# Shaping a minibinder for signal peptidase I

Our target is signal peptidase I from Bacillaceae, an enzyme that removes signal peptides from exported proteins. The site consists mostly of strands and loops, offering both exposed backbone and hydrophobic side chains.

Target sequence, possibly a single domain: MKRKRRLNMLAVGISVITILTYYYTFTFSQVIGQSMSPTIKHEQWIVSNRISYWFNQPKRGDIVVIKHKDQKYVKRIIGLPNETIEIIDQQLYIDDVPYTQRFITNSSSFWTHDIPKTKVPSHSYYVLGDNRIMSNDSRYELGFINKADIIGRAEFIIYPLSDWKVIH

Starting binder, 66 residues with three helices and a short strand: QEEEDKKMLDEIKQKILEANKAGDKEAFIEAMKEFKEFLEGRDPKYFKEFLKFAEENGIQVWKWKQ

In silico complex, binder last:
């Protein structure tokens, strides 16, 4: 009796959480830290879309919310599954082809240490912060990001009002 | 004026909540634009009030490391 009632209560709880999560598509977050500066600055408020990748794959240049060891990070996707990523003398190479990072807007904060040639696993992504010197990202502890750990796409800056804009 | 501002904010809050529940991105963007226009020139307390409203209604409001 008590065990079956606990299982029924658990099933109802999971169902309610699933429904609520589905209906609350957009989240509000205050960004703490410098890793995406100047694109997203410390203490700005952003809106993220939790269902962006339920039926689509993350694209190069997307800014994504990542869950890693009970913490959340916001980083830019640079490497896609099965690609080889390398940076030599500020030039990004993807599968040995030079790639122009058109999503940056401030070259001085974009200075990037060389990245040795690295193969991105299947179902995983290589991410970098836009503030290349200040970011803890795939170059370090964060490592490759499994798609399952990408929990949303950052879409808007909404506060302070002077900074209100669509994130690209 | 304060009473009218509260009423306008309540209407905007409901539009945002409804669009968020529906997953309707276009309606959400429209409601957020109304919120932005409401906030322009007004006390920043209204943004804090909105965040409290969002949390109370189950919308996720996060603070995290970058």
């Amino acid at each position: 009796m008590k065990r079956k009632r606990r299982l029924n209560m658990l099933a109802v709880g999971i169902s309610v959480i699933t429904i609520l999560t589905y209906y609350y598509t957009f989240t509000f977050s205050q960004v703490i830290g410098q890793s995406m500066s100047p694109t997203i600055k410390h203490e700005q408020w952003i809106v993220s879309n939790r269902i962006s990748y339920w039926f689509n794959q993350p694209k190069r240049g997307d800014i994504v919310v990542i869950k890693h060891k009970d913490q959340k990070y916001v980083k830019r996707i640079i490497g896609l599954p099965n690609e080889t990523i390398e940076i030599i003398d500020q030039q990004l190479y993807i599968d040995d082809v030079p790639y122009t990072q058109r999503f940056i807007t401030n070259s001085s904060s974009f200075w990037t240490h060389d990245i040795p040639k690295t193969k991105v696993p299947s179902h995983s992504y290589y991410v970098l912060g836009d503030n290349r010197i200040m970011s803890n990202d795939s170059r370090y502890e964060l490592g490759f990001i499994n798609k399952a750990d990408i929990i949303g796409r950052a879409e808007f800056i909404i506060y302070p009002l002077s900074d209100w804009k669509v994130i690209h | 004026q304060e009473e009218e501002d509260k009423k306008m904010l309540d209407e905007i809050k409901q539009k945002i909540l409804e669009a968020n529940k529906a997953g309707d991105k276009e309606a959400f963007i429209e409601a957020m634009k109304e919120f932005k226009e409401f906030l322009e020139g007004r006390d920043p307390k209204y943004f804090k009030e909105f965040l409290k409203f969002a949390e109370e209604n189950g919308i996720q409001v996060w603070k995290w490391k970058q």

Every structure and outcome here is computed rather than measured. Each mutant is built on, and compared with, the current lead, initially this starting design.

## 1. Asn20Ser

Problem: In helix 1, Asn20 touches target Tyr24 and Phe26 and hydrogen-bonds to the backbone of Thr25 and Phe26. If Asn20Ser were the only difference, would binding remain the same?

Solution: No, it is predicted to decrease. Serine keeps only a backbone hydrogen bond to target Thr25, probably because its side chain lacks the amide's reach.

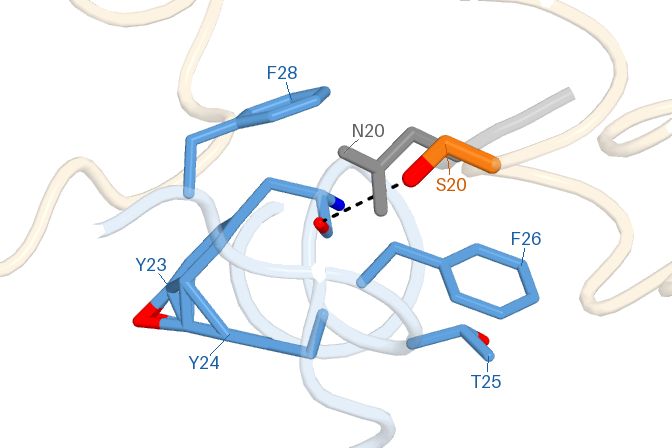
Asn20Ser beside target Tyr24, Thr25 and Phe26, with the old side chain gray, the new orange and target residues blue. In every panel, a dashed line is a polar contact in that particular model; only those that persist from model to model count as bonds in the text.

## 2. Phe47Arg

Problem: Phe47, in helix 3, rests against target Trp45, Ile158 and Tyr159. Is Phe47Arg likely to gain or lose affinity?

Solution: A large loss is predicted, and the binder cannot be placed reliably. A charge presumably suits this hydrophobic patch poorly.

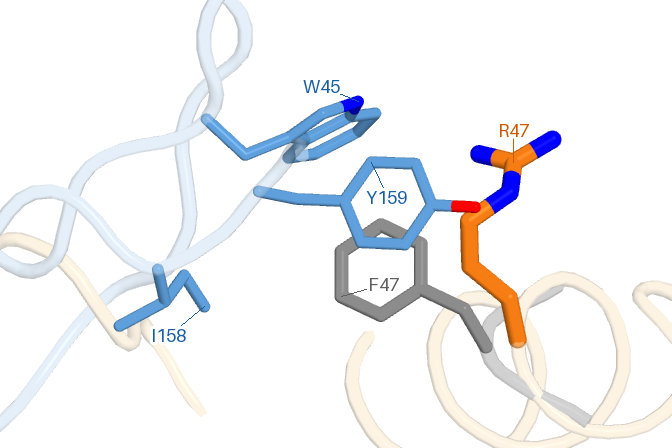
Phe47Arg overlaid on the earlier pose, near target Trp45, Ile158 and Tyr159.

## 3. Met32Trp

Problem: Met32, in helix 2, meets target Phe28, Ile158 and Trp164. What would you anticipate from Met32Trp?

Solution: A steep predicted decline, with no dependable binding arrangement. The rigid indole may fit less readily than flexible methionine.

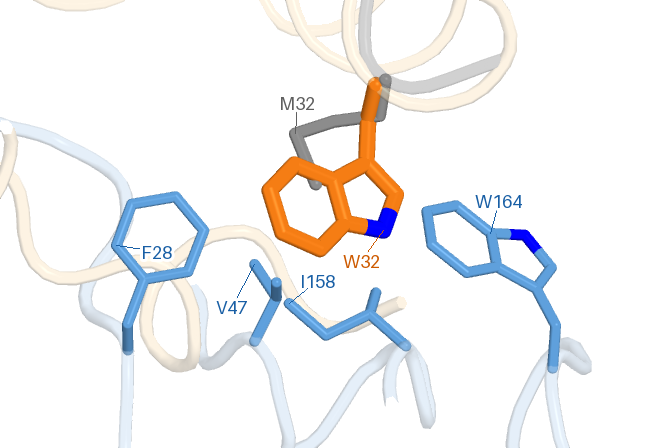
Met32Trp overlaid on the earlier pose, near target Phe28, Ile158 and Trp164.

## 4. Trp62Tyr

Problem: Trp62, in the binder's strand, pairs with the backbone of target Phe28 and Gln30 and touches Thr27, Val65, Lys72 and Ile151. Would binding stay the same with Trp62Tyr?

Solution: No, it is predicted to increase, making this the current lead. Tyrosine keeps the pairing and contacts target Ser29 and Lys72, while binder Trp64 gains a backbone bond to target Gln30. The smaller ring may let the strand settle better.

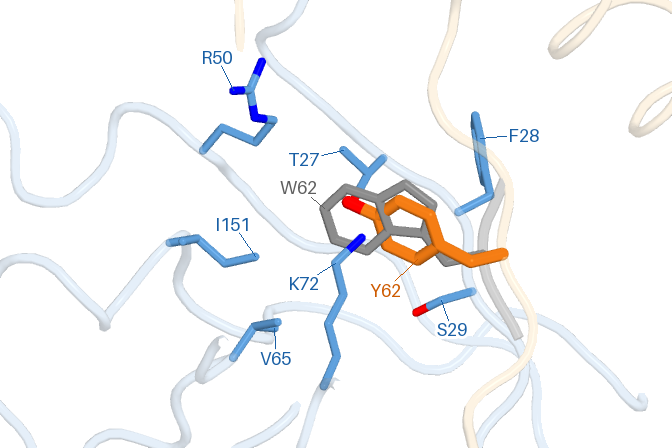
Trp62Tyr among target Thr27, Ser29, Val65 and Lys72.

## 5. Val61Tyr

Problem: The neighboring strand residue, Val61, lies against target Phe28 and Trp45. Should Val61Tyr gain or lose affinity?

Solution: It is expected to lose heavily. Tyrosine touches the same partners, but binder Gln60 and Tyr62 lose packing against target Thr27 and Ser29, respectively. Its bulk may displace the strand.

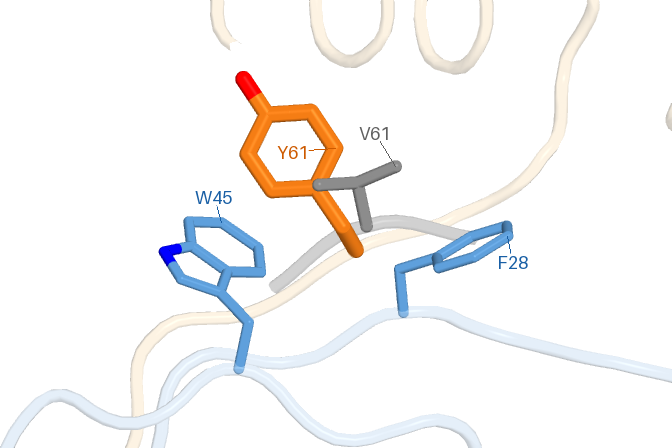
Val61Tyr beside target Phe28 and Trp45.

## 6. Asn20Tyr and Phe28Leu

Problem: Asn20 hydrogen-bonds to target Thr25 and Phe26, while the binder's Phe28, in helix 2, contacts target Phe26, Phe28 and Val47. What would you expect from Asn20Tyr with Phe28Leu?

Solution: A sharp drop in predicted binding, with placement uncertain. Losing the amide, the aromatic ring or both could be responsible.

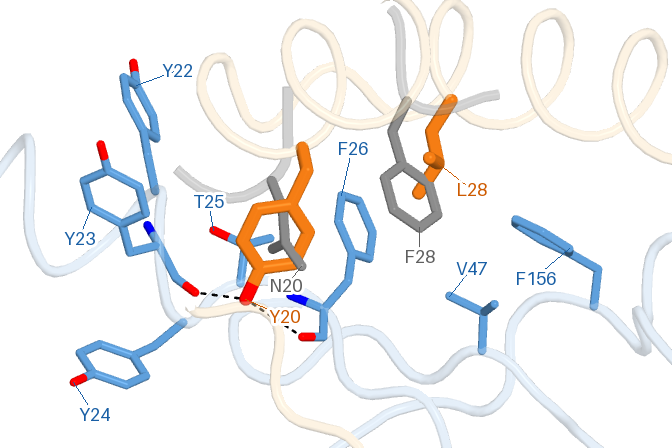
Asn20Tyr and Phe28Leu near target Thr25, Phe26 and Val47.

## 7. Gln60Glu

Problem: Gln60, in the loop before the strand, touches target Tyr24 and Thr27 and pairs with the backbone of target Phe28. Would binding remain the same with Gln60Glu?

Solution: Yes, roughly, in the prediction, so glutamine stays. Glutamate forms salt bridges with target Arg50 and Lys72, but the cost of shedding water may offset them.

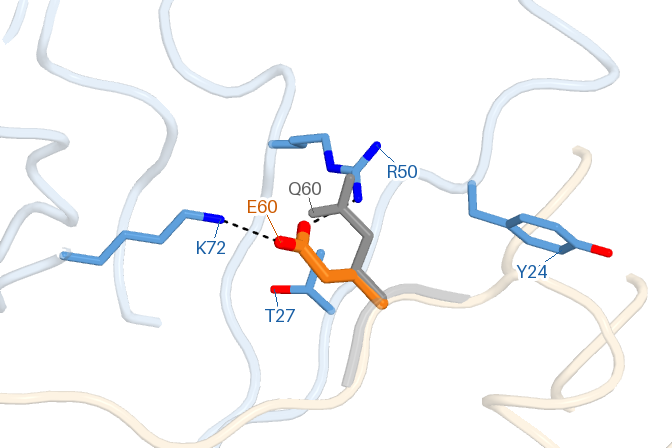
Gln60Glu with target Thr27, Arg50 and Lys72.

## 8. Trp64Ile

Problem: Strand residue Trp64 hydrogen-bonds to target Gln30 and contacts Ser29 through Val31, Val65, and Lys72 through Val74. Is Trp64Ile likely to gain or lose affinity?

Solution: A gain is predicted, and this mutant becomes the current lead. Isoleucine retains nearly all the packing and adds backbone pairing with target Ile32, while binder Tyr62 gains a hydrogen bond to target Thr27. A beta-branched side chain probably favors the extended strand.

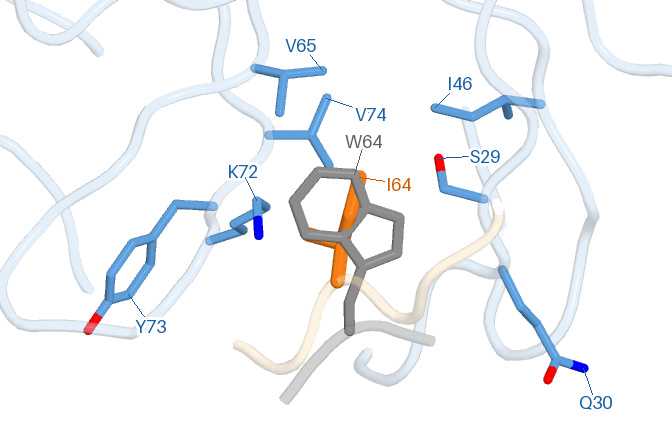
Trp64Ile among target Ser29, Val65, Lys72 and Val74.

## 9. Leu39Ile and Ile64Phe

Problem: Leu39, in helix 2, touches target Leu161, and Ile64 pairs with target Gln30 and Ile32. What would you anticipate from Leu39Ile plus Ile64Phe?

Solution: A decline in modelled binding. Ile39 keeps its partner and Phe64 reaches target Ile46, but binder positions 64 and 66 lose their backbone bonds to target Ile32. The ring may disturb the pairing, though neither substitution is tested alone.

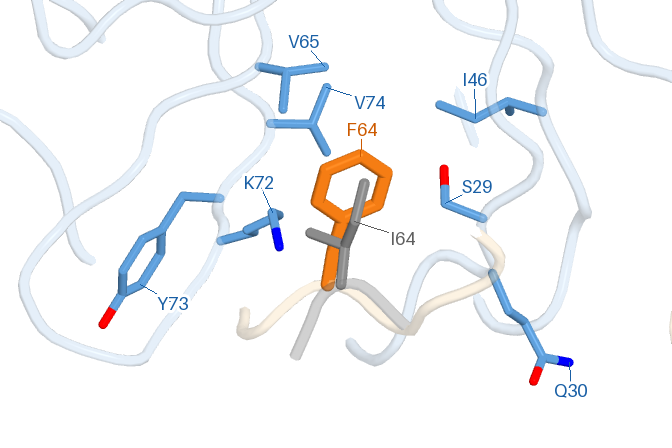
Ile64Phe near target Ile46, Val65 and Val74.

## 10. Asn57Asp and Ile59Val

Problem: Asn57, in helix 3, hydrogen-bonds through its backbone to target Tyr24, and loop residue Ile59 touches target Tyr24 and Phe28. With Asn57Asp and Ile59Val, would binding hold?

Solution: Yes, it is predicted to stay about level, and neither is kept. Asp57 bonds to the same tyrosine and Val59 retains both partners, suggesting that these conservative changes disturb little.

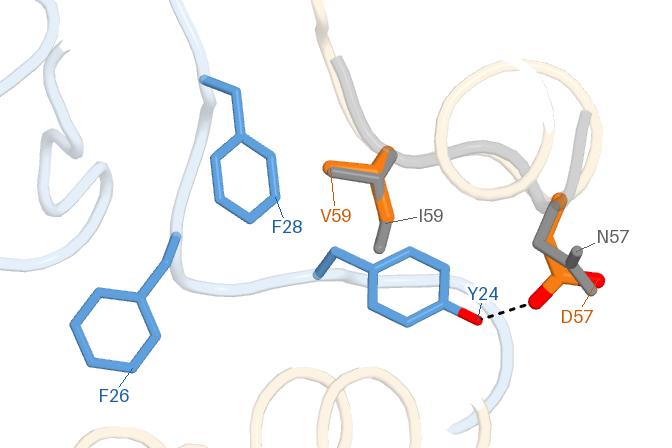
Asn57Asp and Ile59Val beside target Tyr24 and Phe28.

## 11. Lys36Trp

Problem: Lys36, in helix 2, lies against target Trp164. Would Lys36Trp gain or lose affinity?

Solution: It is predicted to lose affinity. Tryptophan keeps that contact and adds target Leu161, so the contacts do not explain the loss.

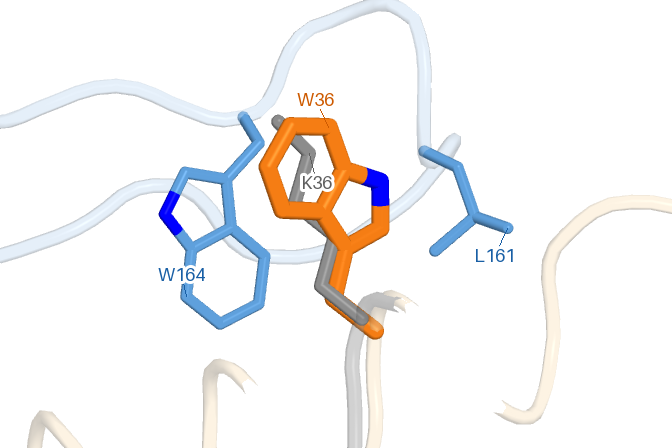
Lys36Trp with target Leu161 and Trp164.

## 12. Asn20Tyr and Lys36Gln

Problem: Asn20 bonds to the backbone of target Thr25 and Phe26, and Lys36 touches target Trp164. What happens if you try Asn20Tyr with Lys36Gln?

Solution: Predicted binding falls greatly, and no trustworthy complex emerges. Every mutant lacking Asn20 has fared worse, which points to the amide, although Lys36Gln may contribute.

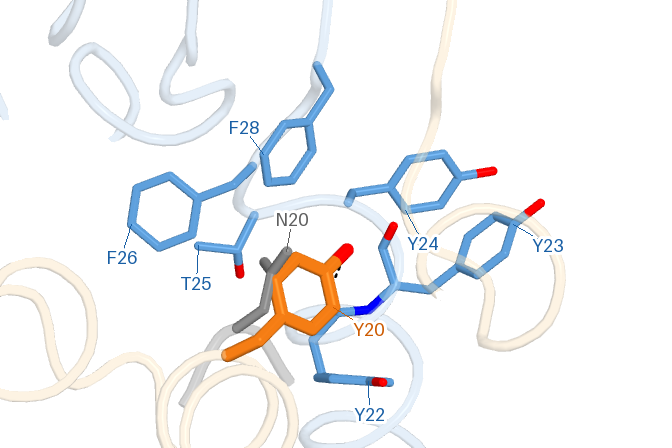
Asn20Tyr near target Tyr24, Thr25 and Phe26.

## 13. Leu17Gly and Leu51Val

Problem: Leu17, in helix 1, meets target Tyr24, and Leu51, in helix 3, spans target Phe28 and Trp45. Would Leu17Gly with Leu51Val leave binding unchanged?

Solution: No, a large decrease is computed. Gly17 makes no lasting contact, and Val51 reaches only target Trp45. Lost packing and less stable helices are both plausible causes, from either substitution.

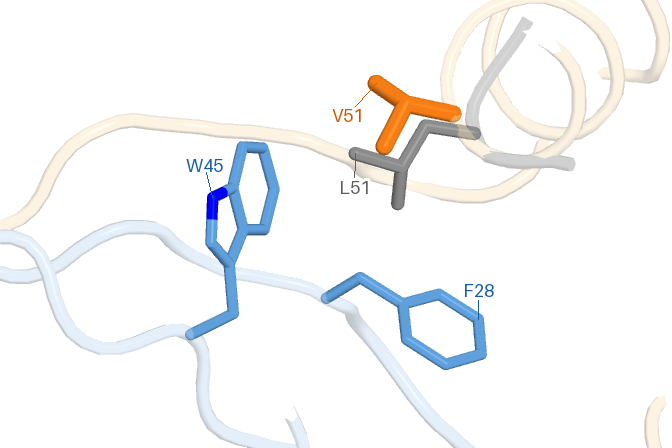
Leu51Val beside target Phe28 and Trp45.

## 14. Ile59Phe

Problem: From its loop, Ile59 contacts target Tyr24 and Phe28. Is Ile59Phe likely to raise or lower affinity?

Solution: Lower affinity is predicted. Phenylalanine keeps only target Phe28, and binder Leu17 and Lys21 also lose target Tyr24. The larger ring may unsettle the cluster around that tyrosine.

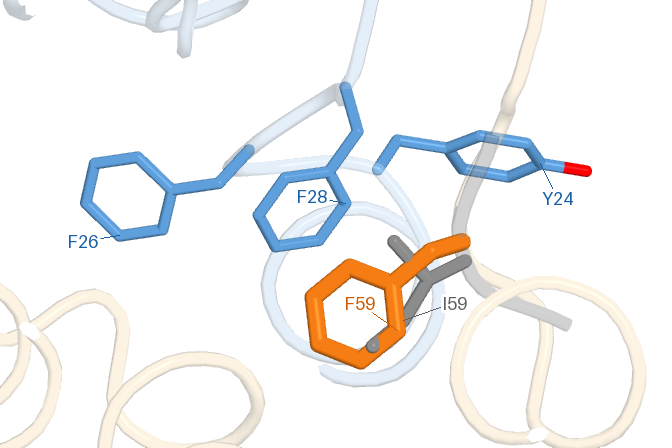
Ile59Phe among target Tyr24, Phe26 and Phe28.

## 15. Met32Glu and Leu51Tyr

Problem: Met32 and Leu51 together cover target Phe28, Trp45, Ile158 and Trp164. What would you anticipate from Met32Glu with Leu51Tyr?

Solution: A severe predicted decline, leaving the binder's position unresolved. A buried charge, a crowding ring or both could explain it.

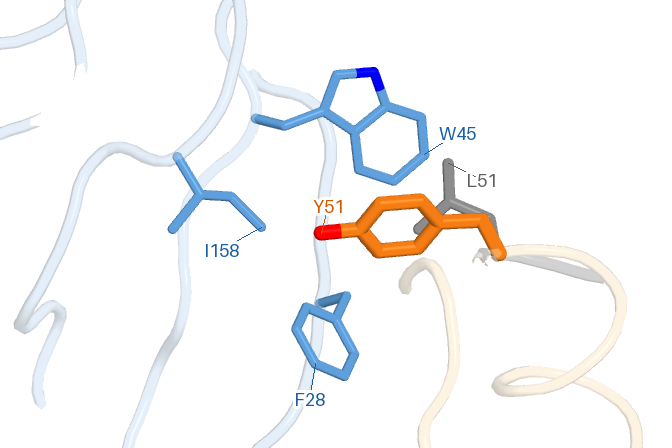
Leu51Tyr overlaid on the earlier pose, near target Phe28, Trp45 and Ile158.

## 16. Asp5Asn and Gln66Ala

Problem: Asp5, in helix 1, has no persistent target contact, while terminal Gln66 hydrogen-bonds to target Ile32, Ser35 and Val74. With Asp5Asn and Gln66Ala, would binding remain the same?

Solution: No, it is predicted to increase, and both enter the current lead. Ala66 bonds through its backbone to target Ile32 and Ser35 and touches Gly33, while binder Lys65 gains backbone pairing with target Val74. A smaller terminal residue may seat the strand better, though Asp5Asn could contribute.

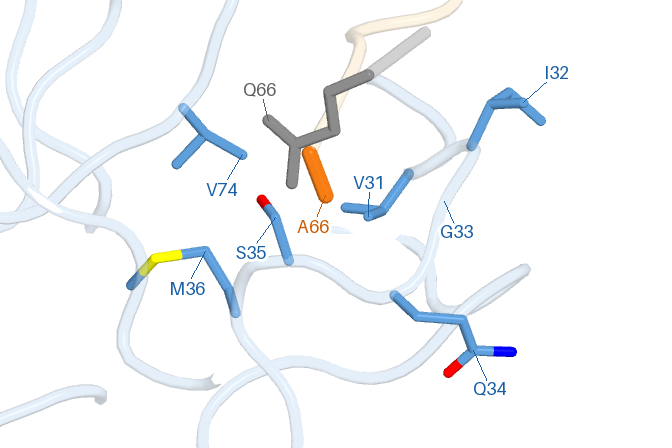
Gln66Ala near target Ile32, Gly33, Ser35 and Val74, with the old binder overlaid on the new pose.

## 17. Met32Trp

Problem: In the current lead, Met32 still touches target Phe28, Ile158 and Trp164. Is Met32Trp likely to gain or lose affinity in this setting?

Solution: A loss is predicted, milder than before. Tryptophan contacts target Phe28 and Ile158 but misses Trp164. The revised strand may help the binder tolerate an awkward fit.

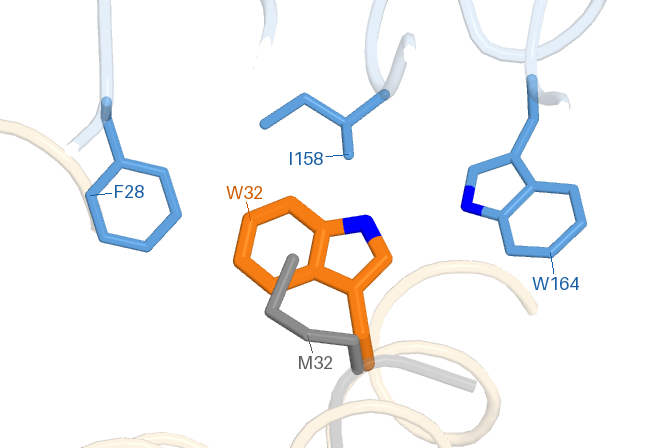
Met32Trp with target Phe28, Ile158 and Trp164.

## What this target wants

The best design is mutant 16, which carries Asp5Asn, Trp62Tyr, Trp64Ile and Gln66Ala and is predicted to bind far better than the start.

Final sequence: QEEENKKMLDEIKQKILEANKAGDKEAFIEAMKEFKEFLEGRDPKYFKEFLKFAEENGIQVYKIKA

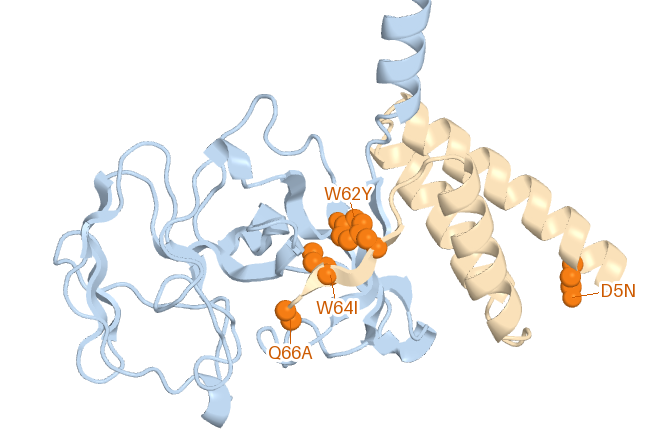
The final complex, with the target pale blue, the binder pale orange and side chains that differ from the start as orange spheres.

The predictions favor a binder whose residues 60 to 66 pair with the backbone of target Phe28, Gln30, Ile32, Lys72 and Val74. Restraint in size suits this stretch: valine at 61, tyrosine rather than tryptophan at 62, isoleucine at 64 and probably alanine at 66.

On the helices, they favor asparagine at 20 for its hydrogen bonds to the target backbone. Hydrophobic Phe28, Met32, Phe47 and Leu51 of the binder cover the patch around target Phe28, Trp45 and Ile158, while aliphatic residues at 17 and loop position 59 meet target Tyr24.

They disfavor charges facing that patch, replacing Asn20, and aromatic bulk at binder positions 32, 36, 59 and 61. Extra contacts or salt bridges alone do not ensure better predicted binding.